The target is a putative pre-16S rRNA nuclease from Spiroplasma.

Target sequence: MAKYIGLDLGSKTVGIATSEGYFSNPKETIRFQEYNFLEAVNKLDIFLKKEGFEKIAIGYPKNMNGSTGERVEMVEEFIKIMLEQNLVIEEQIERVDERLTTRMAKQIMISADLSRKKQKENKDQLAAKLILETYLNSIK

Starting nanobody, numbered sequentially along the chain: QVQLVESGGGLVQPGRSLRLSCAASGYTISDRWVAWYRQAPGKQRELVASISRDGGAYYADSVKGRFTISRDNGKNTVYLQMNSLKPEDTAVYYCNVFAAKYWGQGTQVTVSS

The predicted pose of the binder on its target:
């Protein structure tokens, strides 16, 4: 049974979603000192070893015009750390264009009138869910 | 093999400055983020500052405005300029390229009157 993980990387959080068949469920948010991606990867490793997985779908936040920028550079560094620390091999990483998914997650929570704290917590996991759904739909 | 060697630490009075250096060998740092960490006795290692491959600098709140990270890719070296030092900055300072496997011995900074 294939288990897929969706990741939404921010400067101080990692939103995580897990698959159940072709369904994606928000799972948790890892928090770390802002820009301490080593802390982030170490915490993610604990989660991945407990959960198990076949592939990771990670959000790849290109600019709306399709170009890459600082956020993509951040994601690429995070991927390099995961590879160097043997959390994954290259074939297990799928980069998912998320130009709209993070925005959509925020809009859904604003429409639901959530508190500012709840919006932050739910935003990351919901974004990870949408990222993972995008990947799962691409392979059916 | 990645080797990162920290230097420039010492004993200084509060309010003084130190400049730490992190010289890399066996690895080219120009295409990586590089970070300074510190660890005080009995405490967990914490991030102090990081610098992206394009020179974007990020700082822990406790050191913003006092510390400056910079890089000289031609010398394969990263620096930490530490101004207005306080006793709470006392720690062993380490540099790292986010590959946790390669920690050096660090350089001791002691701020004491």
């Amino acid at each position: 049974m294939a288990k897929y993980i969706g990741l939404d990387l921010g400067s101080k959080t990692v939103g995580i979603a897990t698959s159940e068949g072709y369904f994606s469920n928000p799972k948790e948010t890892i928090r770390f000192q802002e820009y301490n991606f080593l802390e982030a990867v170490n915490k993610l490793d604990i989660f991945l070893k407990k959960e198990g997985f076949e592939k990771i779908a990670i959000g790849y936040p290109k600019n709306m015009n399709g170009s890459t920028g600082e956020r993509v550079e951040m994601v690429e560094e995070f991927i390099k750390i995961m590879l160097e620390q043997n959390l994954v091999i290259e074939e297990q990483i799928e980069r998912v264009d998320e130009r709209l998914t993070t925005r959509m997650a925020k809009q859904i929570m604003i429409s639901a009138d959530l508190s500012r704290k709840k919006q932050k917590e739910n935003k990351d996991q919901l974004a990870a869910k949408l990222i993972l759904e995008t990947y799962l739909n691409s392979i059916k | 093999q990645v080797q990162l060697v920290e230097s420039g630490g010492g004993l200084v009075q509060p309010g003084r400055s130190l400049r730490l250096s992190c010289a890399a060998s066996g690895y080219t740092i120009s295409d990586r983020w590089v970070a300074w960490y510190r660890q005080a006795p009995g405490k967990q290692r914490e991030l102090v500052a990081s610098i992206s491959r394009d020179g974007g600098a990020y700082y822990a709140d406790s050191v913003k405005g006092r510390f400056t990270i910079s890089r000289d890719n031609g010398k394969n070296t990263v620096y930490l300029q530490m101004n207005s030092l306080k006793p709470e900055d006392t720690a062993v300072y380490y540099c790292n390229v986010f590959a946790a496997k390669y920690w050096g011995q660090g350089t001791q900074v002691t701020v004491s009157s």

All structures and binding effects here are computed predictions rather than experimental measurements.

## Design 1: position 101

Put simply, Lys101 to Asn in CDR3 is predicted to make this binder stick to the target far less tightly. Lys101 only grazes target Asn86, yet the variant has no reliable pose. So faint a contact does not explain the drop.

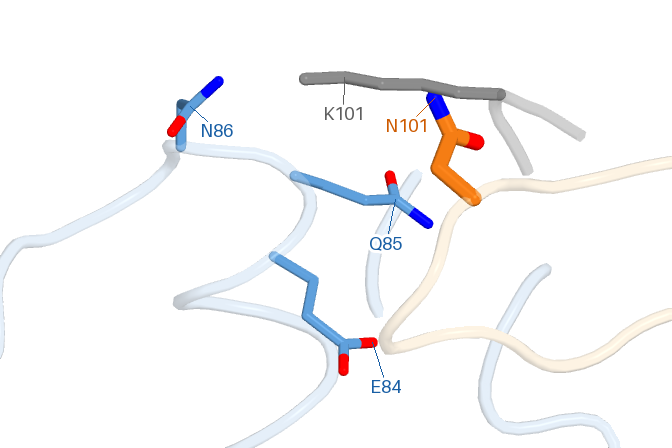
Lys101 to Asn, overlaid on the earlier pose near target Glu84, Gln85 and Asn86, with the old side chain gray, the new orange and target residues blue. Each close-up shows one of several predicted models, with close polar atoms joined by dashes; some don't hold up in repeat predictions, and the text doesn't count them.

## Design 2: position 96

The Asn96 to His variant, edited in CDR3, is predicted to bind about as strongly as the running best. Asn96 brushes target Leu38, whereas histidine packs against and hydrogen-bonds to target Glu77. The pose shifts, and binder Arg32 trades salt bridges with target Glu77 and Glu84 for one with Glu73. Gains and losses may cancel, and the edit is dropped.

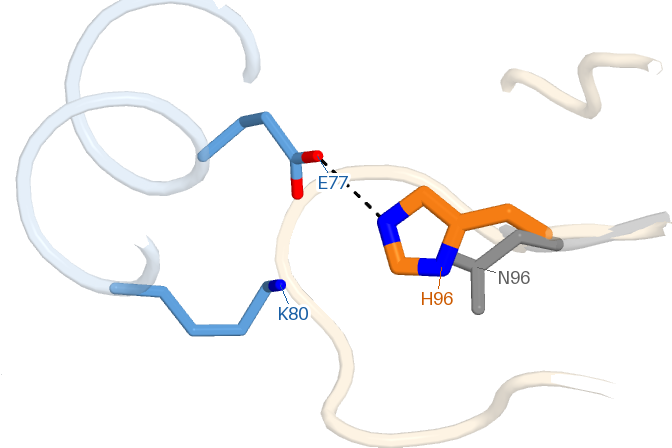
Asn96 to His in the new pose, near target Glu77 and Lys80.

## Design 3: position 98

The modelled interaction of the Phe98 to Lys variant loses much strength against the running best. This CDR3 ring rests on target Ile81, while lysine yields no dependable pose. A charged side chain probably suits that nonpolar surface poorly.

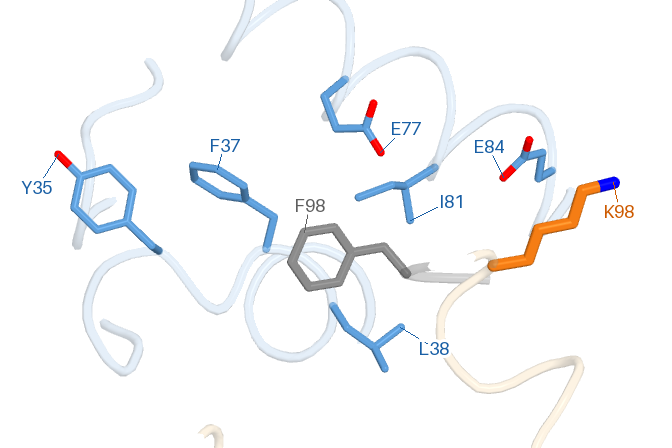
Phe98 to Lys, overlaid near target Phe37, Leu38 and Ile81.

## Design 4: positions 53, 98 and 99

With Arg53 to Tyr, Phe98 to Val and Ala99 to Ile, binding is predicted to be strongly disfavoured. Originally, CDR2's Arg53 packs against target Glu73, Phe98 against target Ile81, and Ala99 skims target Glu84 and Gln85. No convincing pose emerges, and no single edit can be blamed.

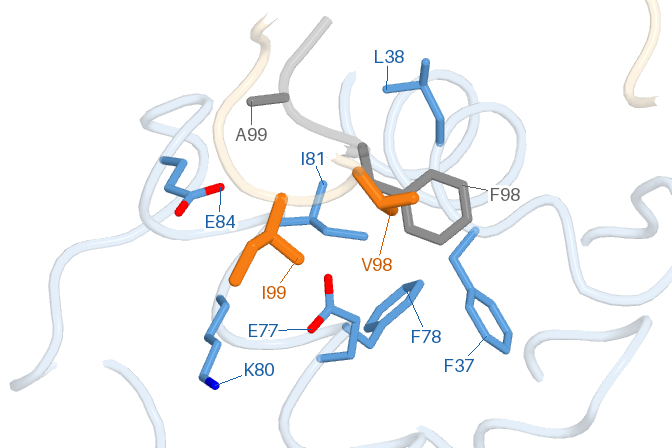
Phe98 to Val and Ala99 to Ile, overlaid near target Ile81 and Glu84.

## Design 5: positions 27, 58 and 98

Together, Tyr27 to Ile, Tyr58 to Leu and Phe98 to Leu are expected to make the binder stick far less tightly. Three rings disappear, and the pose becomes uncertain. Tyr27 in CDR1 hardly reaches target Glu84, but Tyr58 in CDR2 packs against target Tyr35 and hydrogen-bonds to Glu70. Leucine cannot supply that bond, which may contribute.

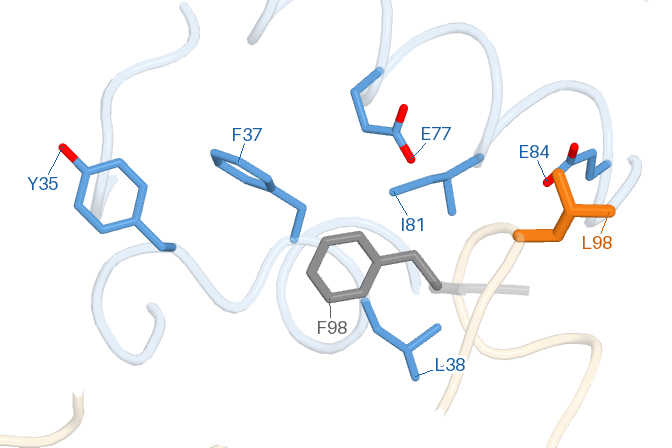
Phe98 to Leu, overlaid near target Phe37, Leu38 and Ile81.

## Design 6: position 53

It seems from the prediction that the Arg53 to Tyr variant binds less strongly than the running best. Arginine lies against target Glu73, though near the like charge of target Lys80. Tyrosine gives no trustworthy pose, so removing that repulsion is apparently not enough; its rigid ring may fit poorly.

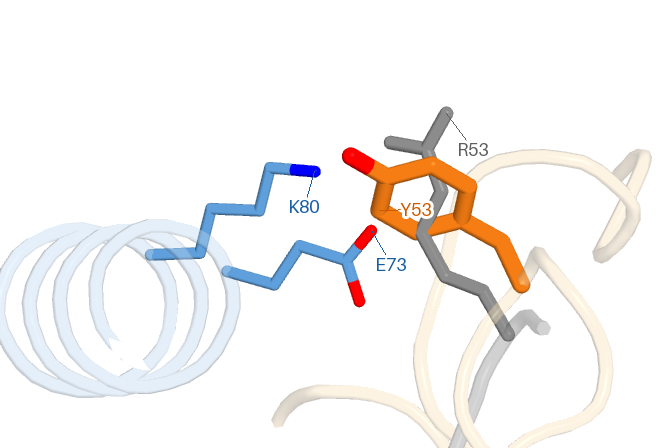
Arg53 to Tyr beside target Glu73 and Lys80.

## Design 7: position 52

The computed interaction of the Ser52 to Thr variant gains greatly over the running best. Serine in CDR2 grazes target Glu73, and threonine makes no lasting contact. Elsewhere, binder Tyr27 gains a hydrogen bond to target Glu84, and binder Trp33 a backbone hydrogen bond with target Glu77. Threonine's extra methyl may act indirectly by settling the loops. This becomes the running best.

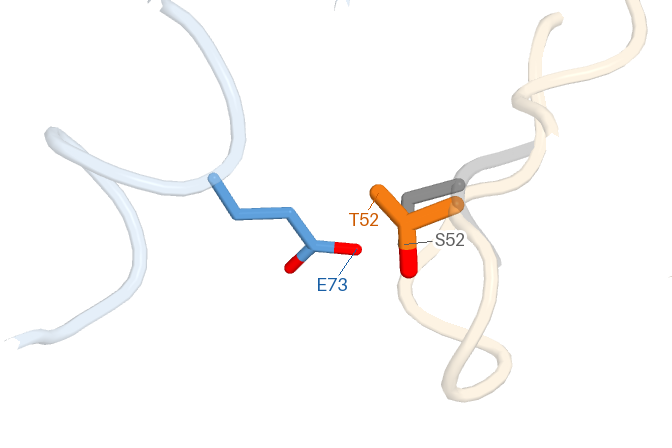
Ser52 to Thr near target Glu73.

## Design 8: positions 27, 31 and 58

Under Tyr27 to Asp, Asp31 to Thr and Tyr58 to Met, the predicted interaction is heavily disfavoured. Beforehand, Tyr27 hydrogen-bonds to target Glu84, CDR1's Asp31 has a backbone hydrogen bond with target Lys80, and Tyr58 leans on target Tyr35. The variant finds no clear pose. Placing an acid near Glu84 is one possible cause.

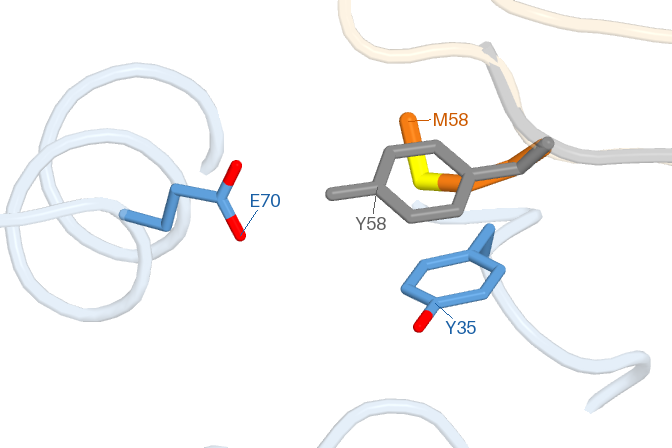
Tyr58 to Met beside target Tyr35 and Glu70.

## Design 9: positions 52, 98 and 99

Put simply, Thr52 to Val, Phe98 to Ile and Ala99 to Pro greatly loosen the predicted grip. Thr52 and Ala99 have little direct contact, but Phe98 in the running best covers target Phe37, Leu38 and Ile81. With no reliable pose, lost packing and a proline-constrained CDR3 both remain plausible explanations.

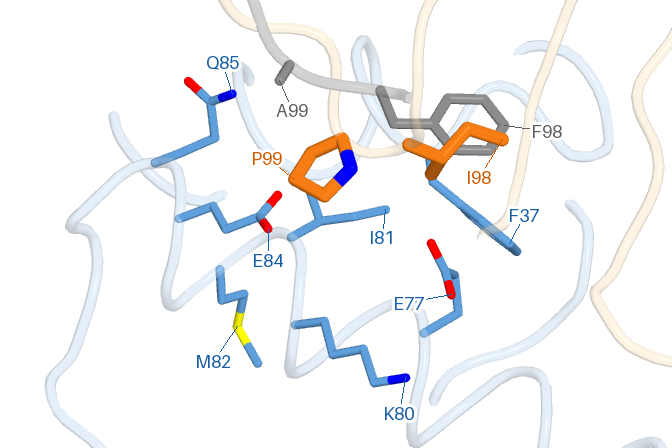
Phe98 to Ile and Ala99 to Pro, overlaid near target Phe37, Ile81 and Gln85.

## Design 10: positions 27, 98 and 100

The variant with Tyr27 to Phe, Phe98 to Tyr and Ala100 to Phe is expected to bind far less strongly than the running best. It loses the hydroxyl bonded to target Glu84, adds one at the nonpolar patch, and enlarges a CDR3 residue that brushes target Leu38 and Gln85. Any of these could account for its uncertain pose.

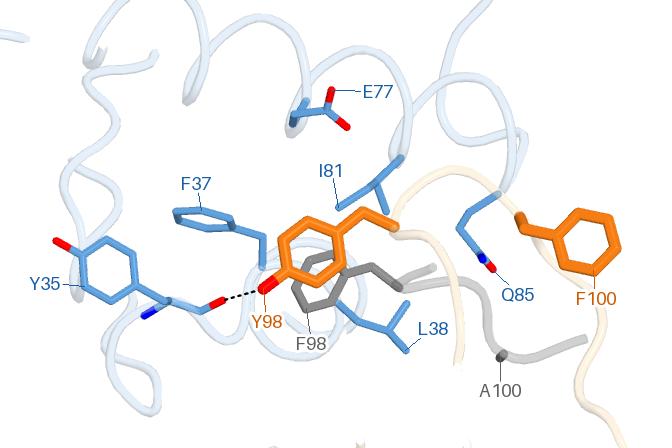
Phe98 to Tyr and Ala100 to Phe near target Leu38, Ile81 and Gln85.

## Design 11: positions 54, 56 and 101

With Asp54 to Lys, Gly56 to Lys and Lys101 to Asn, the modelled interaction gains strength. In CDR2, Asp54 faces the like charge of target Glu73, and Gly56 has no stable contact. The new lysines pack against and form salt bridges with target Glu73 and Glu70, respectively. Asn101 loses a faint touch on target Glu84, while binder Ala100 gains a backbone hydrogen bond with target Gln85.

Matching charges is the likeliest benefit, though no edit is isolated. All three carry forward, including the asparagine that fares badly alone in design 1.

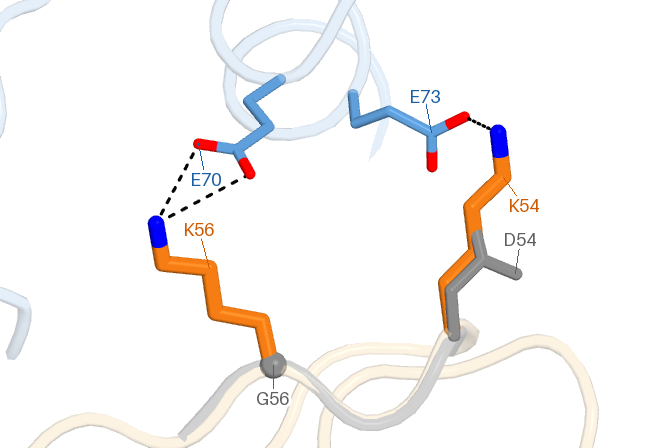
Asp54 to Lys and Gly56 to Lys beside target Glu70 and Glu73.

## Design 12: positions 27, 53 and 54

Under Tyr27 to His, Arg53 to Asn and Lys54 to Arg, binding is computed to be strongly disfavoured. Arg54 preserves the salt bridge to target Glu73, but Asn53 loses arginine's bridge to that residue, and His27 loses the hydrogen bond to target Glu84. Binder Ala100's bond also disappears. These losses may add up.

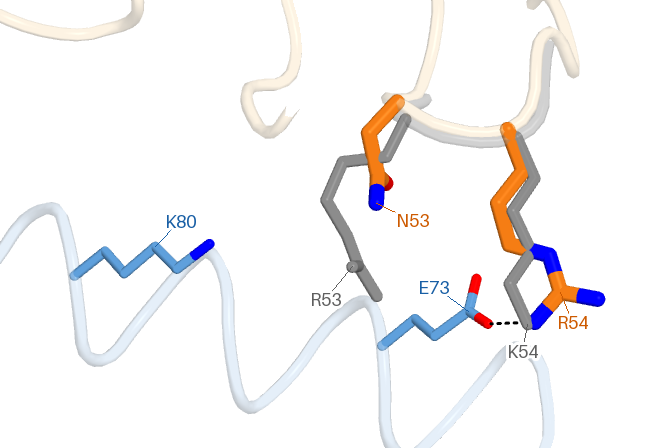
Lys54 to Arg and Arg53 to Asn near target Glu73 and Lys80.

## Design 13: positions 53, 96 and 98

Together, Arg53 to His, Asn96 to Ala and Phe98 to Leu are predicted to make the binder stick more tightly. His53 gives up the bridge to target Glu73, and Ala96 has no regular contact. Leu98 keeps only Leu38 of the target's nonpolar patch but adds a backbone hydrogen bond with target Gln85.

Binder Trp33 gains packing on target Glu73, and binder Tyr58 on target Glu70 and Met74, perhaps outweighing binder Arg32's lost bridge to target Glu77. The three edits share the credit and enter the running best.

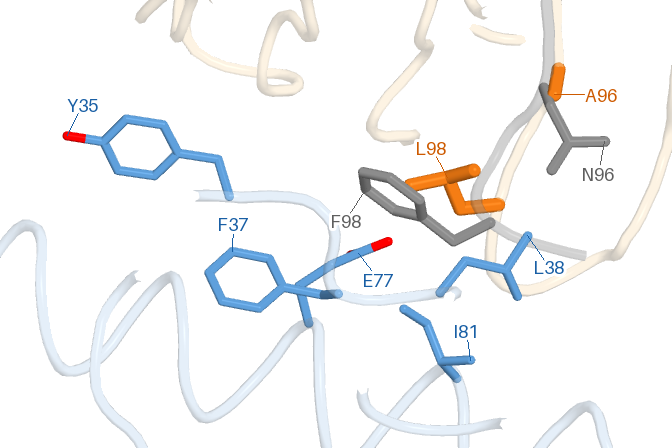
Phe98 to Leu and Asn96 to Ala near target Phe37, Leu38 and Ile81.

## Design 14: positions 56, 58 and 98

The variant with Lys56 to Arg, Tyr58 to Ile and Leu98 to Ala appears, as modelled, to bind less strongly than the running best. Lys56 by now only grazes target Glu70, whereas arginine bridges both Glu70 and Glu73. However, Ile58 retains only target Tyr35, and Ala98 exchanges target Leu38 and Gln85 for Asn36, which binder Tyr37 releases. The added salt bridges apparently cannot repay the lost packing and hydrogen bonds.

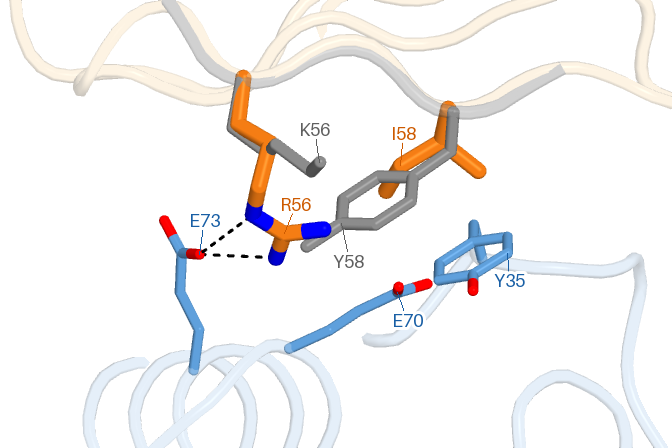
Tyr58 to Ile and Lys56 to Arg in the new pose, beside target Tyr35, Glu70 and Glu73.

## Design 15: positions 32, 96 and 98

With Arg32 to Lys, Ala96 to Asn and Leu98 to Gly, the predicted interaction loses much of its strength. Arg32 in CDR1 bridges to target Glu84, and glycine has no side chain to replace leucine against target Leu38. No dependable pose forms, leaving the individual effects unresolved.

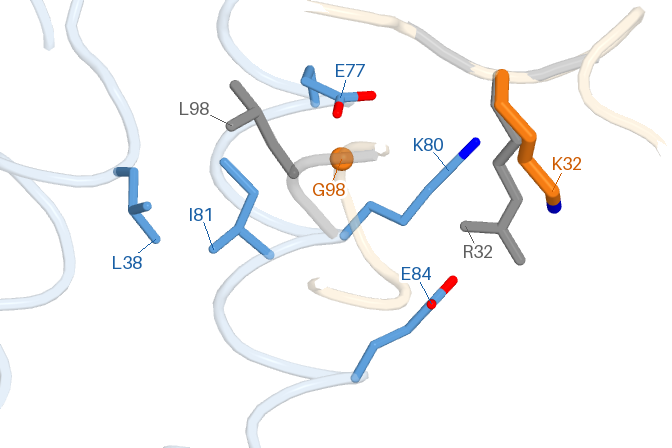
Leu98 to Gly and Arg32 to Lys, overlaid near target Leu38 and Glu84.

## Design 16: positions 32, 56 and 98

Under Arg32 to Lys, Lys56 to Gly and Leu98 to Ala, binding is expected to be heavily disfavoured. The pose is again uncertain. Shortening the partners of target Glu84 and Leu38 may matter, as may removing a positive charge near target Glu70.

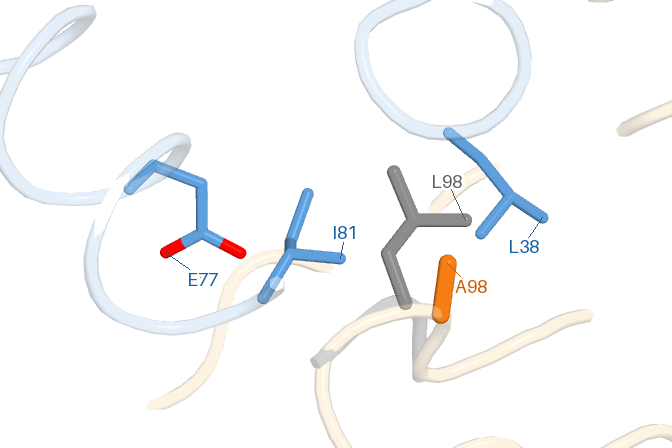
Leu98 to Ala, overlaid near target Leu38, Glu77 and Ile81.

## What the predictions favour

The overall best is design 13, with a confidently modelled interface and far stronger predicted binding than the start. It carries Thr52, His53, Lys54, Lys56, Ala96, Leu98 and Asn101.

Final sequence: QVQLVESGGGLVQPGRSLRLSCAASGYTISDRWVAWYRQAPGKQRELVASITHKGKAYYADSVKGRFTISRDNGKNTVYLQMNSLKPEDTAVYYCAVLAANYWGQGTQVTVSS

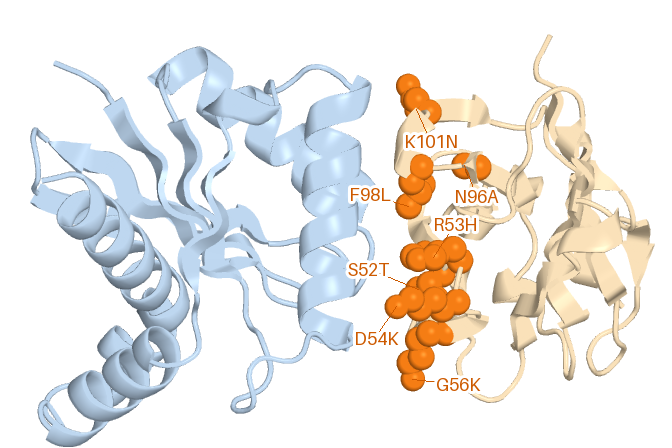
The final complex, with the target pale blue, the binder pale orange and changed side chains as orange spheres.

The predictions favour positive side chains facing the target's helical glutamates: binder Arg32 at Glu84, Lys54 at Glu73 and, more loosely, Lys56 near Glu70. Aromatic binder residues supply broad packing, Trp33 across target Phe37, Glu73, Met74 and Glu77, and Tyr58 across target Tyr35, Glu70 and Met74, with a hydrogen bond to Glu70. Binder framework residues Tyr37 and Leu47 hold the target loop from Gln33 to Asn36.

Binder position 98 appears to want a sizeable nonpolar residue, leucine or phenylalanine depending on context, beside target Leu38, which binder Trp103 also covers. Small Ala99 fits against target Lys80 and Ile81, and Thr52 helps without steady contact.

The predictions argue against lysine at binder position 98 and tyrosine at 53. More tentatively, since these edits come in combinations, they discourage acids facing the target's glutamates, replacing Tyr27, Arg32 or Tyr58, and shrinking position 98 to alanine or glycine.